# A minibinder along a sheet edge of an acyltransferase

Target, the dihydrolipoyllysine-residue acyltransferase component of an Actinomycetota branched-chain alpha-ketoacid dehydrogenase complex: MLTLRLLVIALTHHRVLNSSWVETADGPRVHCHHGVHLGVAVAAPRGLLVPVVTDAHTKTTRELAACVDRLIRDAHAGTLTPADLRGSTFTVSNFGALGVDEGVPVINPPEAAIVGIGSLKPRPVVVDDAVVIRPQMTLTCAFDHRVADGAQVAGFLGELRGLIESPETALLDL

Starting binder, 77 residues: MARFKLPPGTQVIIQLTFWYDPEKGVWKLKLTITAIDDDGDEHTVESDPVEADKYEVVVEFYPDGTVVIEVRPRRHH

A model of the two together, with the target as the first chain:
Amino acid sequence: MLTLRLLVIALTHHRVLNSSWVETADGPRVHCHHGVHLGVAVAAPRGLLVPVVTDAHTKTTRELAACVDRLIRDAHAGTLTPADLRGSTFTVSNFGALGVDEGVPVINPPEAAIVGIGSLKPRPVVVDDAVVIRPQMTLTCAFDHRVADGAQVAGFLGELRGLIESPETALLDL
Amino acid sequence: MARFKLPPGTQVIIQLTFWYDPEKGVWKLKLTITAIDDDGDEHTVESDPVEADKYEVVVEFYPDGTVVIEVRPRRHH
Repeated sequence: MLTLRLLVIALTHHRVLNSSWVETADGPRVHCHHGVHLGVAVAAPRGLLVPVVTDAHTKTTRELAACVDRLIRDAHAGTLTPADLRGSTFTVSNFGALGVDEGVPVINPPEAAIVGIGSLKPRPVVVDDAVVIRPQMTLTCAFDHRVADGAQVAGFLGELRGLIESPETALLDL
Repeated sequence: MARFKLPPGTQVIIQLTFWYDPEKGVWKLKLTITAIDDDGDEHTVESDPVEADKYEVVVEFYPDGTVVIEVRPRRHH
């Protein structure tokens, strides 16, 4: 849950990622949302669901944890309401919690971006021409290049990594 | 520094991979950019691994579609 709070903090610093591509009568538009409504991908018995934590940007780590725990329980029990499944502005997928290896997350239209968060796991890496096992983590963001540029996405991922490695800095911003 | 042109298309994938190196007591990171062109072909470029505390990986996108990945020392630590 701390990782989700850090994600929300990083999104507020990179607001273009919290946008949607909207088709209108006058052509396409980019809608940059004022608040973060965080879709959390959940593998449930009947398939993939994306329940939404409304106003995630206003919540503490404890409040986020409580919201996510309820949404996950309700997803598995089949008791999510239609309101729980609407209004997301950005989606996160936690591959580690699902027991799945790394993957490329798929954008949840009309949202502009999605992040996949890998787990910290021992993996083979090359160090000085030798293969060694190190704890490794991967953050993956798929995004709509019409809405965001890659410099903003790279900055977002770099900030998120920095917050994950040094959570005391994030507490000063909470 | 790596350089390529971003092909026409709307989907880009950026991955930031990081791991701990206990011999030096530091985190290492690298950044990978994948673009998918209109034919569905993937184009990938990757930075060299760098020490996360000392360096940052900066990505620049230019109006002509050029993408540059650079490694720069961190300024305020």

The site comprised a target strand running from R134 to D144, the H145–R146 loop, and a helical face from G150 to E165. The binder's second strand paired with the target strand through backbone hydrogen bonds. All structures and binding changes here were computed, not measured. Each step modified the parent, the best design up to that point.

## The fifth and second strands

E23A with F61M strengthened predicted binding. Loop residue E23 had only grazed target R134. On the fifth strand, methionine kept phenylalanine's contacts with target H145 and G150, while binder V59 gained packing on G150 and a backbone hydrogen bond to A151. A flexible side chain may have let the strand settle closer, although neither substitution was tested alone. Both were carried forward.

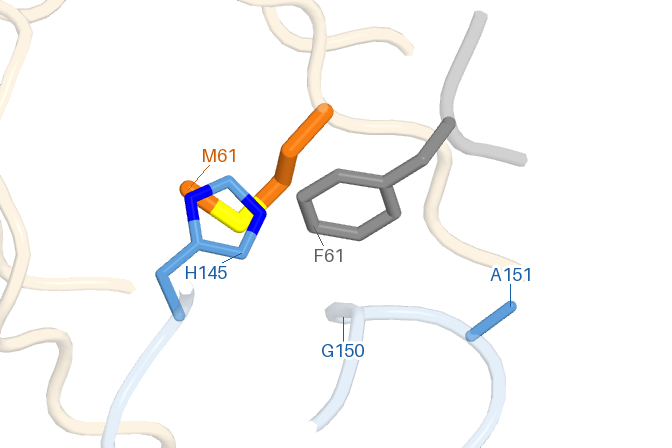
F61M beside target H145, G150 and A151, with the old side chain gray, the new one orange and target residues blue. Here and below, any dashes link polar atoms that lie close in one sampled model; only those that persist from model to model count as bonds in the text.

For the I14Q, A35R variant, predicted affinity stayed about level, and the parent was kept. On the pairing strand, glutamine lost isoleucine's packing on target F143 but hydrogen-bonded to the G150 backbone, perhaps a compensating exchange. R35, on the third strand, merely brushed target H145.

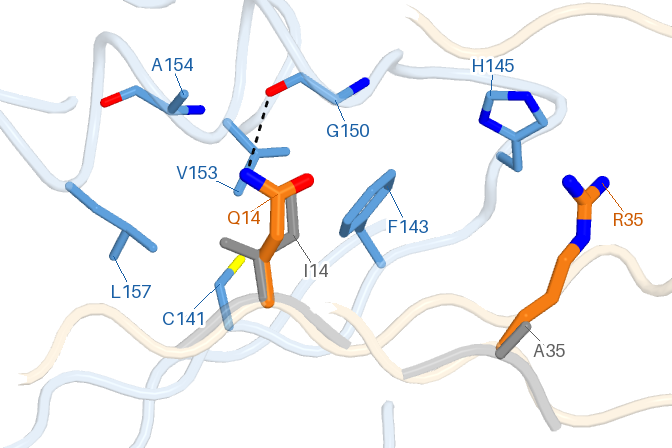
I14Q and A35R with target C141, F143, H145, G150, V153, A154 and L157.

## Around target R161 and E165

Following D53E and R74M, the modelled complex was less stable. Binder loop residues D53 and R74 had lain near like charges, target E165 and R161 respectively, and neither replacement made steady contact. Relieving repulsion would ordinarily help, but binder Y20 also lost its backbone hydrogen bond to target P135.

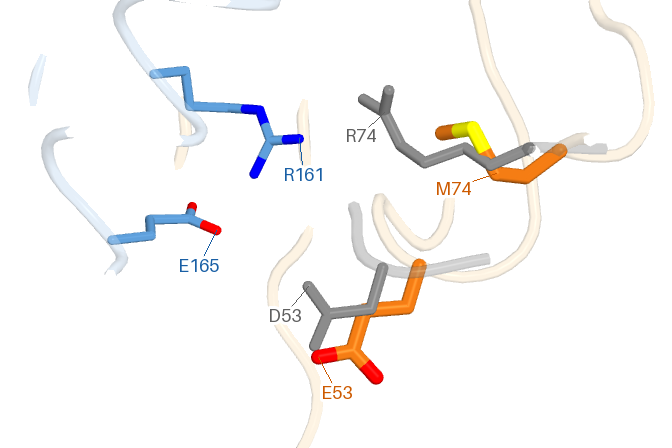
R74M and D53E near target R161 and E165.

When F18W was combined with D53E, predicted binding stayed roughly put, and the parent remained. On the pairing strand, tryptophan preserved phenylalanine's packing on target M137, L139 and R161, suggesting room for a larger aromatic ring. E53 again made no steady contact.

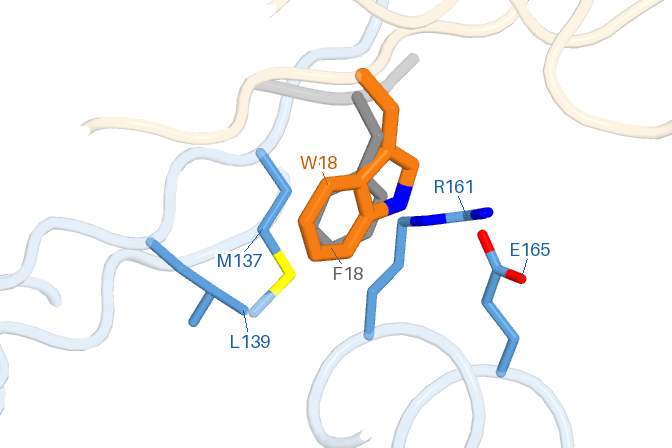
F18W against target M137, L139, R161 and E165.

## Along the helix and its flanking loop

Q11N with M61F, set against the parent, gave the parent a large predicted advantage. Asparagine lost glutamine's faint contact with target F143, and the restored phenylalanine packed on G150 but not H145. Binder T10 lost its hold on target H145 and R146, suggesting that this end of the paired strands had loosened.

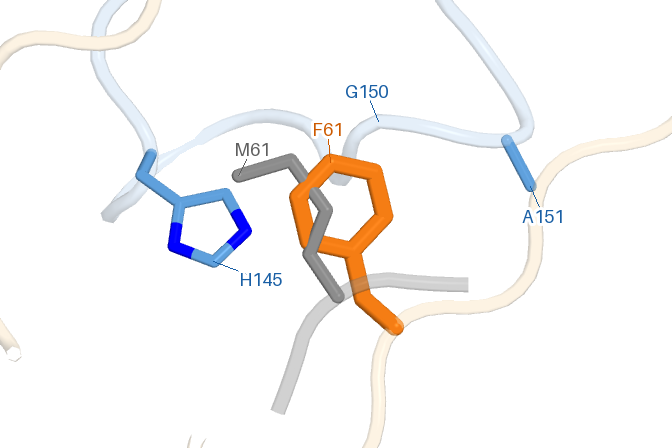
M61F near target H145, G150 and A151.

L16V with L31M weakened predicted binding. Leucine 16 had reached from the pairing strand to target L157 and R161; the shorter valine reached only L157, plausibly underfilling the space. On the third strand, methionine packed on target A154 as leucine had.

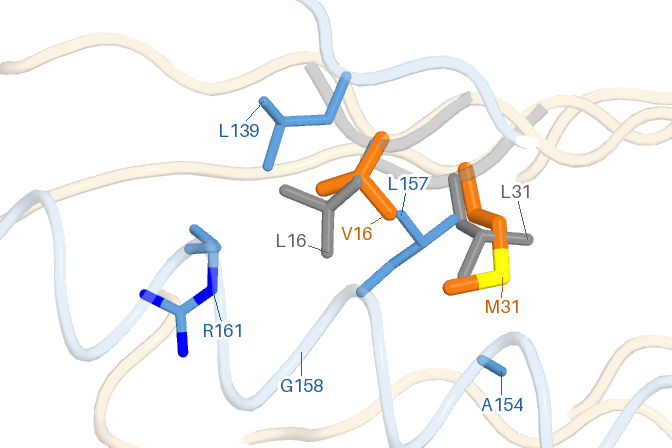
L16V and L31M with target L139, A154, L157, G158 and R161.

## The far end of the helix

For the E42I, A52S variant, predicted affinity fell. Position 42, on the fourth strand, had no steady target contact in either form. In a binder loop, S52 packed on target R161, which alanine had scarcely reached, and hydrogen-bonded to E165. These gains did not explain the decline.

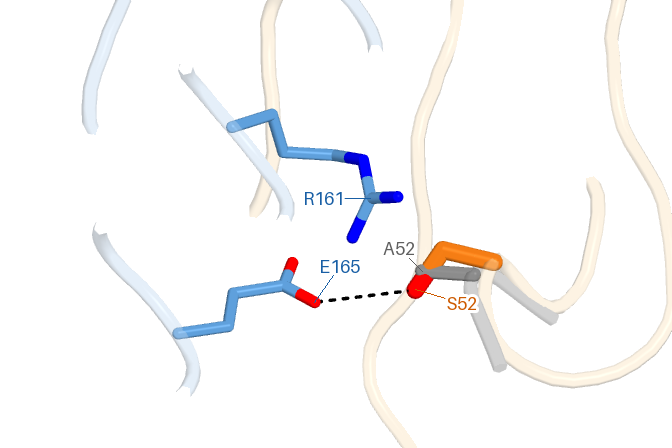
A52S beside target R161 and E165.

Following T10L and F18N, the complex was predicted to be less stable. L10 preserved threonine's contacts with the target's H145–R146 loop. N18 hydrogen-bonded to target E165 but gave up the ring's packing on M137, L139 and R161, probably a poor trade on a largely nonpolar patch.

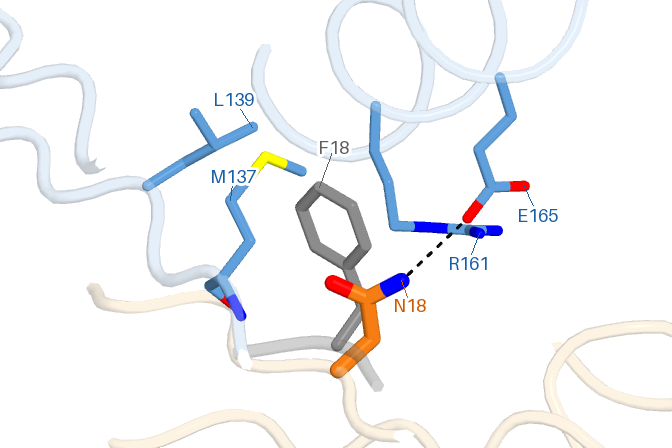
F18N with target M137, L139, R161 and E165.

With L29Q and V57I, predicted binding went up. On the third strand, glutamine kept leucine's packing on target R161 and added a hydrogen bond, as suits an arginine's aliphatic stem and polar tip. Fifth-strand position 57 only skimmed target A154 in either form. The new bond was a plausible, though unisolated, cause, and both substitutions entered the parent.

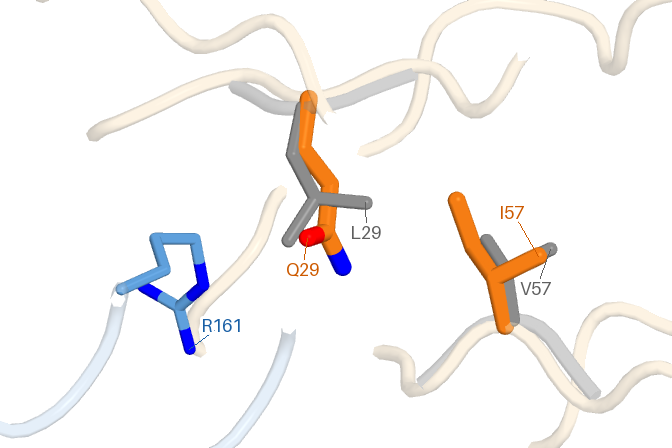
L29Q and V57I, with target R161.

## The pairing strand and its neighbors

Between the L16F, A52T variant and the parent, the computed advantage lay heavily with the parent. Phenylalanine kept contact with target L157 but exchanged R161 for A154 and G158, where a rigid ring may have crowded the helix. T52 also gave up the packing that alanine now made on target R161.

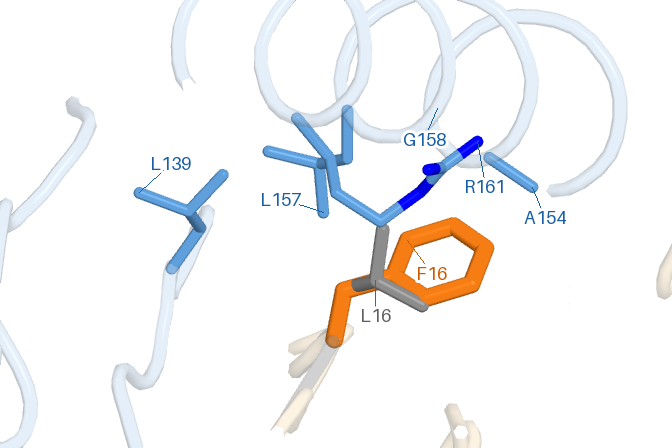
L16F among target L139, A154, L157, G158 and R161.

V12A with A52S strengthened predicted binding, and both were retained. Alanine kept valine's backbone bond and packing with target F143 but no longer touched H145. S52 traded packing on target R161 for a hydrogen bond to E165, and binder V59 regained a backbone bond to target A151 lost with L29Q and V57I. Since A52S had earlier accompanied a decline, its own contribution remained uncertain.

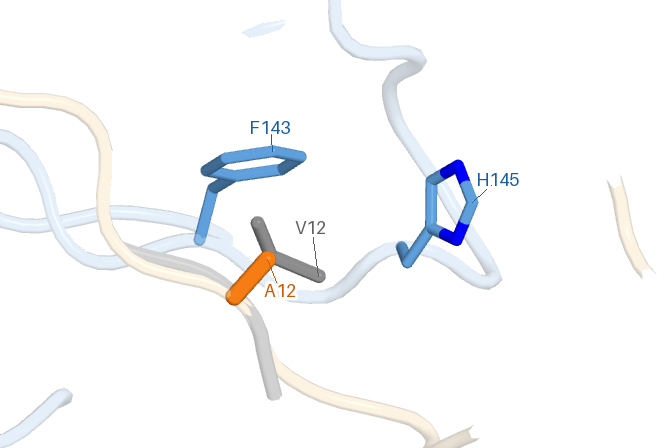
V12A beside target F143 and H145.

For the Q15S, M61T variant, modelled affinity dropped. On the pairing strand, serine still hydrogen-bonded to target T140 but lost glutamine's packing on T138 and T140. Threonine hardly reached target G150, and binder V59 lost its bond to A151. Both replacements may have been too short.

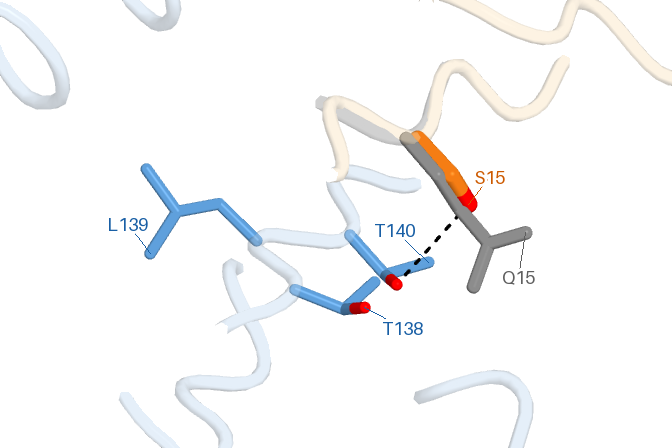
Q15S opposite target T138, L139 and T140.

## Around target H145 and G150

Following T10S and I14Q, the modelled complex lost stability. Serine lacked threonine's backbone bond to target H145 and its packing on R146. Glutamine hydrogen-bonded to the backbone of target G150 and A154 but left L157. As I14Q had been tolerated alongside A35R, the loosened loop was a possible cause.

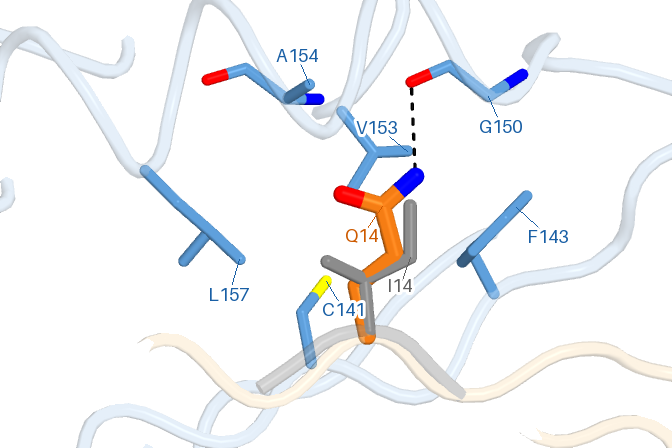
I14Q with target C141, F143, G150, V153, A154 and L157.

When T10S was paired with M61F, predicted binding went down. Here serine kept threonine's contacts, so it did not always release the loop. Phenylalanine added contact with target H145, but binder V59 lost its packing on G150 and its bond to A151, the interactions gained when M61 arrived.

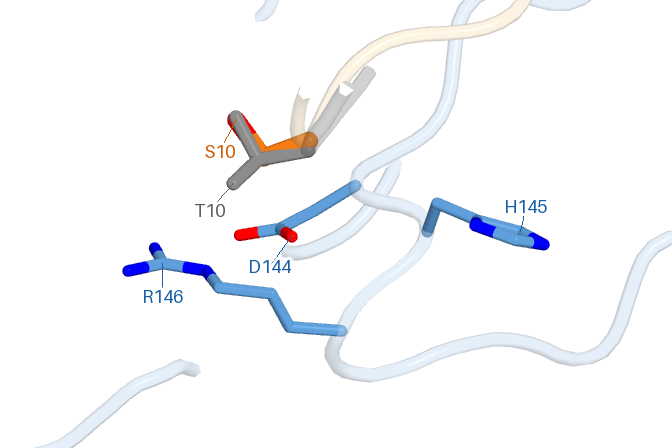
T10S beside target D144, H145 and R146.

F4N with M61F, compared with the parent, left the predicted advantage with the parent. First-strand position 4 made no steady target contact, though an effect on the binder's fold could not be excluded. F61 again touched target H145 and G150 while binder V59 lost its bond to A151, consistent with a ring hindering close approach.

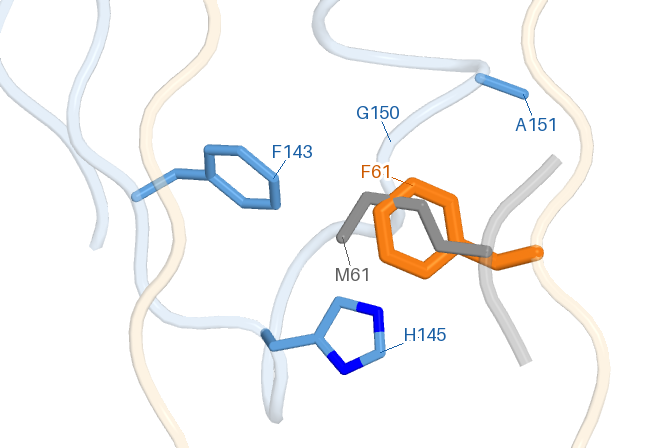
M61F with target F143, H145, G150 and A151.

## The groove between strand and helix

L16S with F18Y weakened predicted binding. Serine kept contact with target L157 but lost R161. Tyrosine packed only on R161, whereas the parent's phenylalanine also reached M137, L139, I164 and E165. Binder Q29 lost target R161, and binder D21 its salt bridge to target R134. Hydroxyl groups probably suited this nonpolar groove poorly.

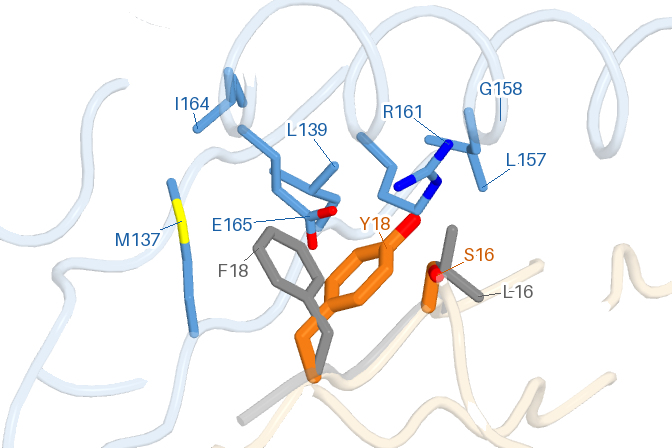
F18Y and L16S with target M137, L139, L157, G158, R161, I164 and E165.

## The whole interface

The best design carried V12A, E23A, L29Q, A52S, V57I and F61M. Its predicted binding was far better than that of the starting binder, and its interface was modelled with confidence.

Final sequence: MARFKLPPGTQAIIQLTFWYDPAKGVWKQKLTITAIDDDGDEHTVESDPVESDKYEIVVEMYPDGTVVIEVRPRRHH

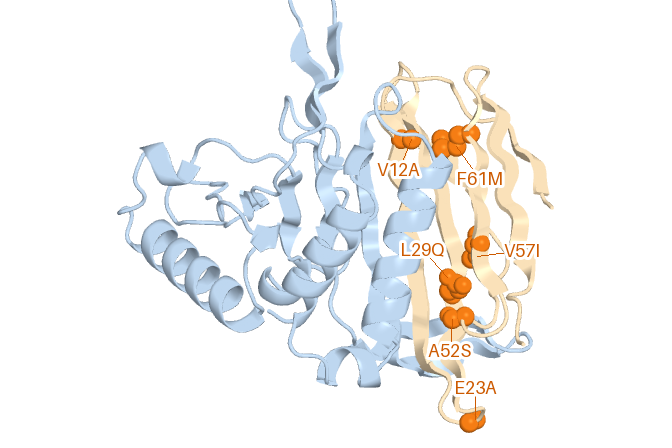
The final complex, target pale blue and binder pale orange, with side chains that differ from the start as orange spheres.

The predictions favored a binder strand, residues 10–20, paired with the target's backbone from H145 to P135. Its helix-facing side chains were best left nonpolar: isoleucine at 14, although glutamine was tolerated in one pairing, leucine at 16, and phenylalanine or tryptophan at 18. Alanine sufficed at 12, while the best design kept threonine at 10 and glutamine at 15. Around this core, it placed methionine at 61 against target G150, V59 against the start of the helix, and neutral polar groups, Q29 and S52, at target R161 and E165.

The predictions disfavored variants with smaller or aromatic residues at 16, asparagine or tyrosine at 18, and phenylalanine or threonine at 61. Because substitutions came in pairs, these preferences remained inferences, firmest where a pattern recurred with different partners.